Mutating an antibody Fv against an archaeal DUF2283 protein

The target was a DUF2283 domain-containing protein from Archaea: MEATVENVDKLDVAYDKQRDVLYISFGEPREADESKLTENDIVVRYRHGKVVGLTIISFSKRLPPEH

The starting Fv, numbered sequentially along each chain, was: VH: QVQLVQSGAEVKKPGSSVKVSCKASGGDFRSYSIGWVRQAPGQGLEWVGSVLPAVGLTNYARKFQGRVTITADKSSNIAYMELTSLRFEDTAVYYCARRYEEEEEEDDEPYYKYGEVWGQGTTVTVSS VL: QSALTQPPSASGSPGQSVTISCTGTYNDFGRYNDVSWYQQHAGKVPKLMIFEVSERASGVPDRFSGSKSGNTASLTVSGLQAEDEADYYCSSYNVFNDARVFGGGTKLTVL

This is the structural model for those sequences.
Amino acid sequence: MEATVENVDKLDVAYDKQRDVLYISFGEPREADESKLTENDIVVRYRHGKVVGLTIISFSKRLPPEH
Amino acid sequence: QVQLVQSGAEVKKPGSSVKVSCKASGGDFRSYSIGWVRQAPGQGLEWVGSVLPAVGLTNYARKFQGRVTITADKSSNIAYMELTSLRFEDTAVYYCARRYEEEEEEDDEPYYKYGEVWGQGTTVTVSS
Amino acid sequence: QSALTQPPSASGSPGQSVTISCTGTYNDFGRYNDVSWYQQHAGKVPKLMIFEVSERASGVPDRFSGSKSGNTASLTVSGLQAEDEADYYCSSYNVFNDARVFGGGTKLTVL
């Protein structure tokens, strides 16, 4: 699946430590109307058919170990 | 059109559990978050929690943490809210709700219809 | 989660404008939170009127408008009509995780 991303020059990032979820917004944070899970276990959030953000589940498990 | 149809009224004793269903028809069930809101008699609206069916990602209001479980069955297009250890103050109408967006055409021009559909409500009465 | 503060009642005569306020904390109206407004007639399910602070939901007349300044959101109903008599709730909506907080509600009476 291909996704069209706009406003890539203006990122906003929020981490929910309790649920281990990273949220990324492309441009100002906006409500999504549709959310789809990719094969990489990343949720793509859409508004009017355009990507407005990502929801990355189990984020800490994707980072390399600190040593 | 997107519709949400909820299960029927329930009468429960304190300390028991209730499981309310919310069947979605129309649209893509997996891609839209389902929220749960309750309203006690004569009171305002209170958010209970939500689930994104595609991944089962949930979020619960702190007040209900530990007592509520929200799930979604993608094969049947049904979301569930289960509330345990019921108390008299849990007496309320429980609603499921979902945002929607539909692309429509008028005179060959697309426009978007944005809103929120609510189920009809499920009355849960907790009495001894 | 804290409730948002609304006046318990508001009133106006037909044709007038009325504004309902909704005051939250910094966390309620932070960068990731949008304001929604709901209308509920007696015995009916709530209806989304305004989302993203100022955007009208489908079918909502343009005499309903929303705004926000600091920690206070406002719903303005202009050209007041008898059918506008209802309870109105503001809501803070987190655009990332769908968390919501509702205000206590305002009963709007059309005189």

All structures and outcomes here were computed, not measured in an assay.

The first mutation, light-chain Y32D, seemed to hurt predicted binding. The CDR-L1 tyrosine had hydrogen-bonded to target D12 and rested against D12, A14 and P29. The variant could not be placed reliably, but aspartate presumably gave up that packing while bringing a negative charge near D12. The starting design remained the parent.

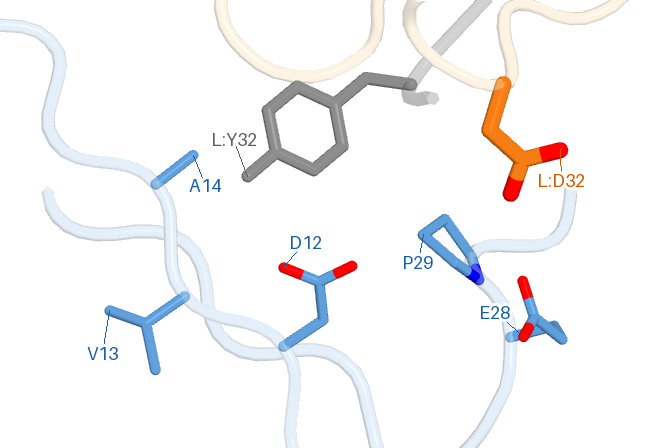
Light-chain Y32D laid onto the parent's pose, with the old side chain gray, the new one orange, and target D12, A14 and P29 blue. Only one of the repeated predictions is pictured each time, with dashes for its possible hydrogen bonds; the text follows the consensus of the predictions, so the two can differ.

With heavy-chain Y32H, predicted affinity was higher than the parent's. In CDR-H1, packing against target D33 and E34 gave way to a hydrogen bond with the D33 backbone. A smaller, more polar ring may have suited this acidic stretch. The mutation was kept.

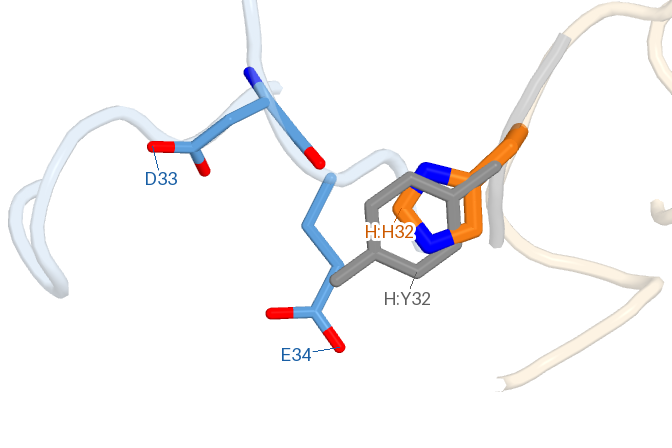
Heavy-chain Y32H beside target D33 and E34.

The light-chain F96L variant was predicted to bind more strongly than the parent and replaced it. The CDR-L3 phenylalanine had touched target A14, Y23, S25, P29 and R45, whereas leucine reached only Y23. The contacts did not explain the gain.

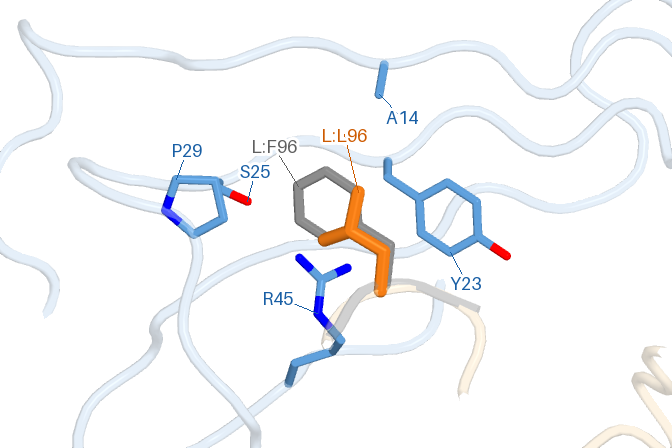
Light-chain F96L among target A14, Y23, S25, P29 and R45.

Heavy-chain L52F/Y112N with light-chain Y93K seemed not to matter for predicted binding. Phenylalanine extended the packing on target S35 to V43, and lysine replaced packing on target E31 with a salt bridge. However, asparagine only grazed target H48, and heavy-chain S31 lost its backbone pairing with target S35. Gains and losses may have cancelled, and the parent stayed.

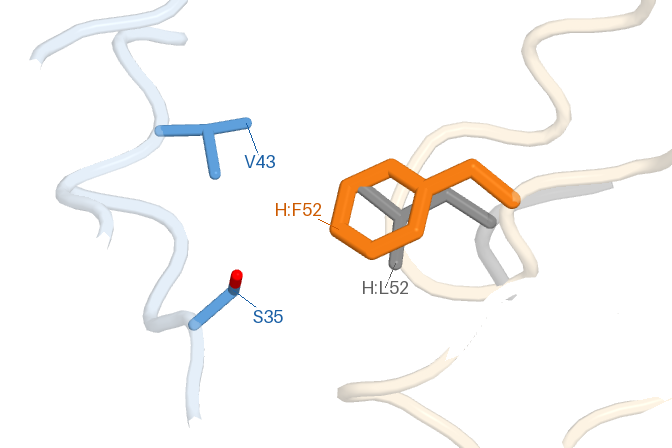
Heavy-chain L52F beside target S35 and V43.

For heavy-chain N59T, modelled affinity was about the same as the parent's. This CDR-H2 position lay against target R19 with either residue, suggesting that one small polar side chain could stand in for another. The mutation was not kept.

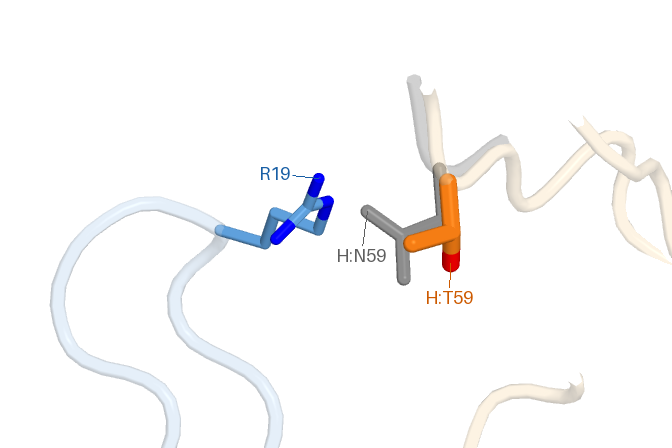
Heavy-chain N59T beside target R19.

The variant combining heavy-chain N59E with light-chain E52K/N97E was predicted to bind far less strongly and was dropped. It had no dependable pose. In the parent, light-chain E52 in CDR-L2 formed salt bridges with target R30 and R47, which might have repelled a lysine. The other mutations placed acids at positions near target R19, so no single change could be blamed.

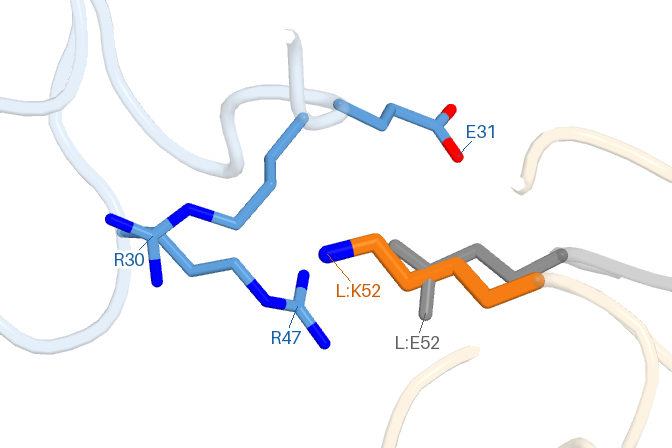
Light-chain E52K with target R30, E31 and R47.

Heavy-chain R99K with light-chain V95I seemed to help predicted binding, and both were carried forward. The CDR-H3 lysine preserved arginine's packing and salt bridge with target E31, while the CDR-L3 isoleucine still covered target P29, R30 and E31. Elsewhere, heavy-chain E101 gained a salt bridge to target R47, and light-chain E52 lost its bridge to R30. The pair perhaps fitted this target loop more closely, though neither was tested alone.

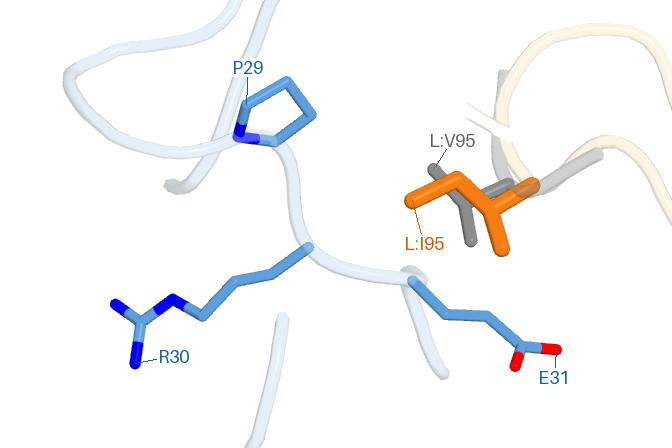
Light-chain V95I against target P29, R30 and E31.

With heavy-chain N59R, computed affinity fell far below the parent's. Where asparagine had simply leaned on target R19, arginine made a salt bridge with target D16 but brought its positive charge close to R19. Repulsion or extra bulk probably outweighed the new bridge, and the mutation was discarded.

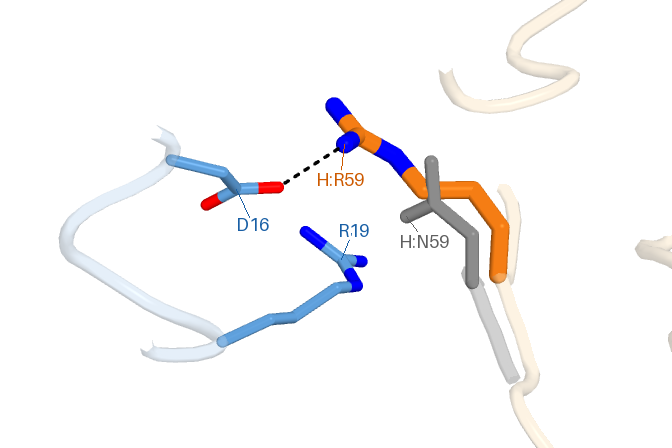
Heavy-chain N59R with target D16 and R19.

The heavy-chain L52H variant was predicted to bind about as strongly as the parent, which was retained. Histidine in CDR-H2 kept little of leucine's contact with target S35, and heavy-chain S31 lost its packing on target E34 and its backbone pairing with S35. These contacts apparently could loosen at little cost.

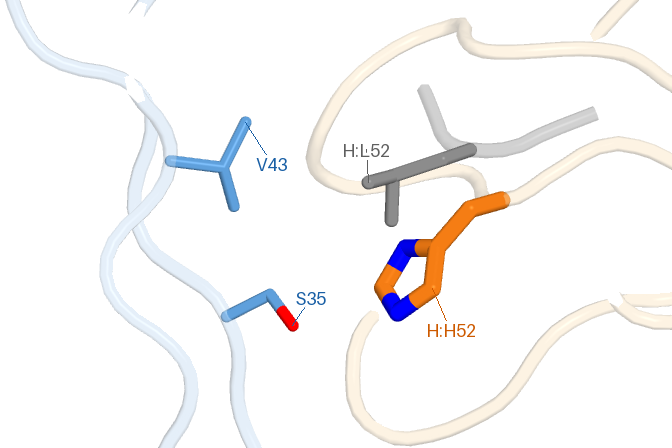
Heavy-chain L52H near target S35 and V43.

Heavy-chain N59D with light-chain Y32W/E52W seemed to hurt predicted binding greatly, and the set was dropped. No reliable pose emerged. The light-chain tryptophans removed the hydroxyl-bearing ring beside target D12 and the acid paired with target R47, while aspartate altered the neighbor of target R19. Lost polar bonds and crowding were plausible causes but could not be separated.

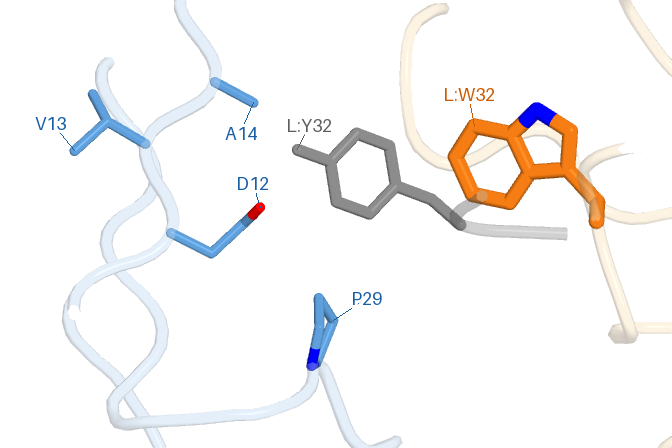
Light-chain Y32W laid onto the parent's pose, with target D12, V13, A14 and P29.

For heavy-chain K99V with light-chain Y32L, expected affinity was far lower than the parent's. Valine lost the salt bridge to target E31 and touched D33 instead. Leucine lost tyrosine's hold on target D12 and A14 and merely brushed P29. The pose shifted, suggesting that one or both of the old residues had anchored it. Neither mutation was kept.

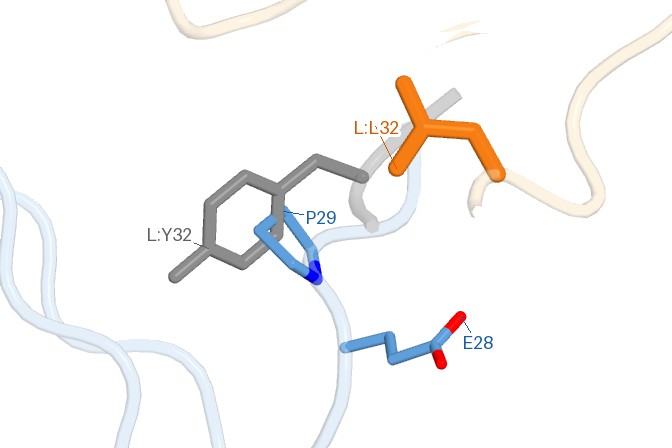
Light-chain Y32L near target E28 and P29, with the parent laid onto the new pose.

The heavy-chain N59M variant was predicted to bind less strongly and was set aside. Methionine lay against target R19 just as asparagine had, so the contacts offered no explanation. Taken with threonine and arginine, the result suggested that long side chains fitted poorly here.

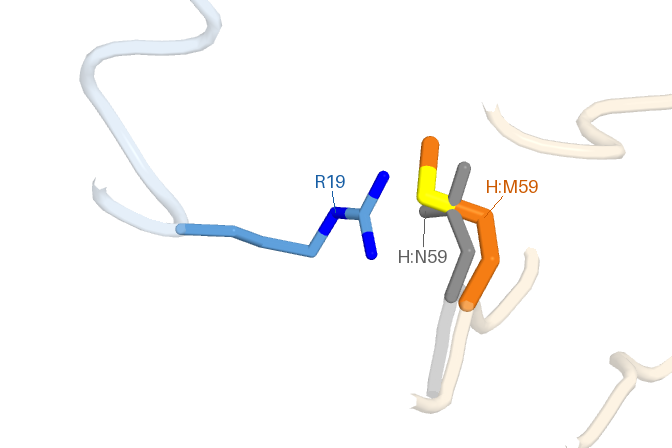
Heavy-chain N59M beside target R19.

Heavy-chain V55A/D107E/Y114K seemed to help predicted binding, and this variant became the parent. In CDR-H3, lysine replaced tyrosine's hydrogen bond to target E31 with a salt bridge, while position 107 had no lasting target contact before or after. In CDR-H2, alanine kept valine's contact with target L37 but gave up V43 and I57, and heavy-chain L52 now reached V43. The added charge pair was an attractive explanation, but no variant isolated it.

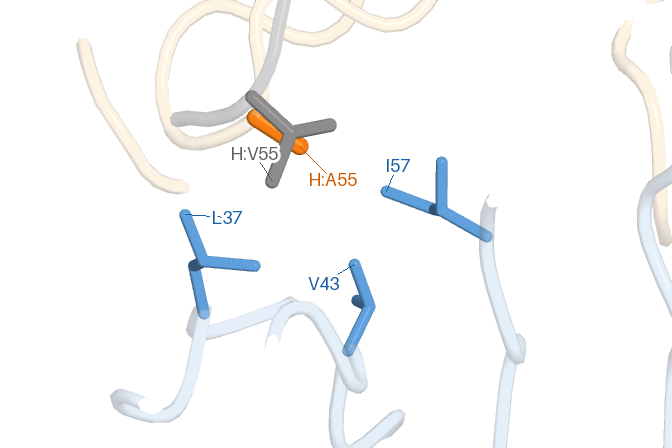
Heavy-chain V55A with target L37, V43 and I57.

With heavy-chain S31Y, modelled affinity was essentially unchanged. The CDR-H1 tyrosine spread the packing from target E34 to S35 and K36 and kept the backbone pairing with S35, but lost serine's additional hydrogen bond to that backbone. The exchange appeared even, and the parent stayed.

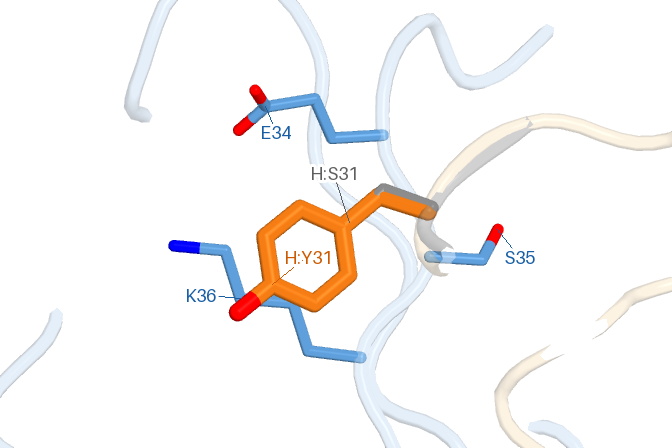
Heavy-chain S31Y along target E34, S35 and K36.

The heavy-chain Y112S variant was predicted to bind about as strongly as the parent and was not adopted. Serine hydrogen-bonded to target H48 where the CDR-H3 tyrosine had packed against it, suggesting that a ring was unnecessary there.

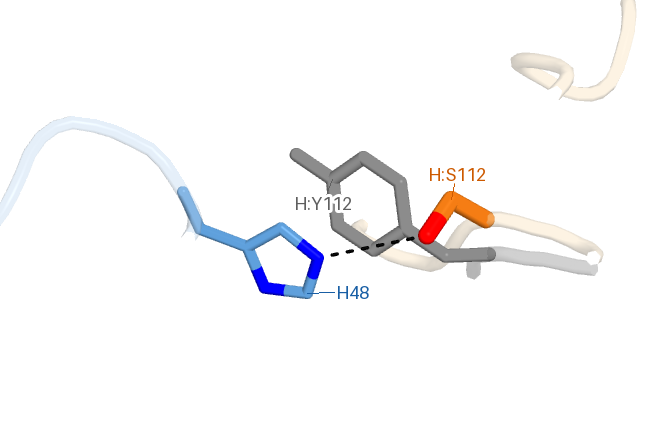
Heavy-chain Y112S beside target H48.

The best design carried heavy-chain Y32H/V55A/R99K/D107E/Y114K and light-chain V95I/F96L. Its interface was modelled with confidence, and its predicted binding was far better than that of the start.

Its sequence was: VH: QVQLVQSGAEVKKPGSSVKVSCKASGGDFRSHSIGWVRQAPGQGLEWVGSVLPAAGLTNYARKFQGRVTITADKSSNIAYMELTSLRFEDTAVYYCARKYEEEEEEEDEPYYKKGEVWGQGTTVTVSS VL: QSALTQPPSASGSPGQSVTISCTGTYNDFGRYNDVSWYQQHAGKVPKLMIFEVSERASGVPDRFSGSKSGNTASLTVSGLQAEDEADYYCSSYNILNDARVFGGGTKLTVL

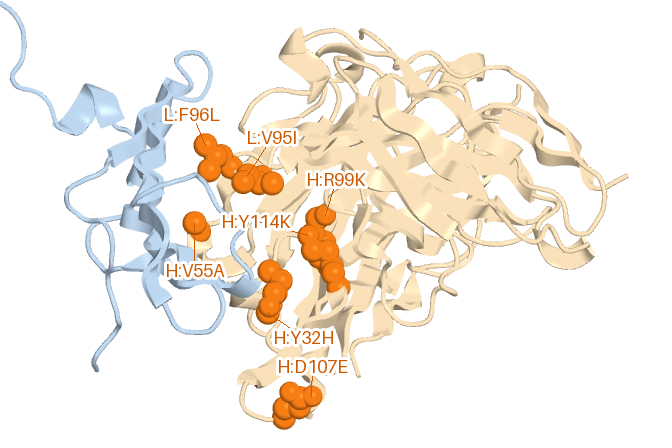
The final complex, with the target pale blue, the binder pale orange and side chains that differ from the start as orange spheres.

Overall, the predictions favored a binder built around the target loop from P29 to E31. Lysines at heavy-chain 99 and 114 paired with target E31, and a hydrophobic isoleucine at light-chain 95 covered the loop, although each arrived alongside other mutations. Tyrosine was favored at light-chain 32, linking target D12, A14 and P29, and every variant that replaced it fared worse. Single mutations supported histidine at heavy-chain 32, against the target D33 backbone, and leucine at light-chain 96, against target Y23. Heavy-chain 59 did best with a small, neutral, polar residue beside target R19, whereas heavy-chain 31, 52 and 112 tolerated the changes tried.

The predictions argued against long side chains at heavy-chain 59, especially arginine. Less directly, since the evidence came from combined mutations, they also disfavored acids there, loss of the positive charge at heavy-chain 99, and lysine or tryptophan in place of light-chain E52.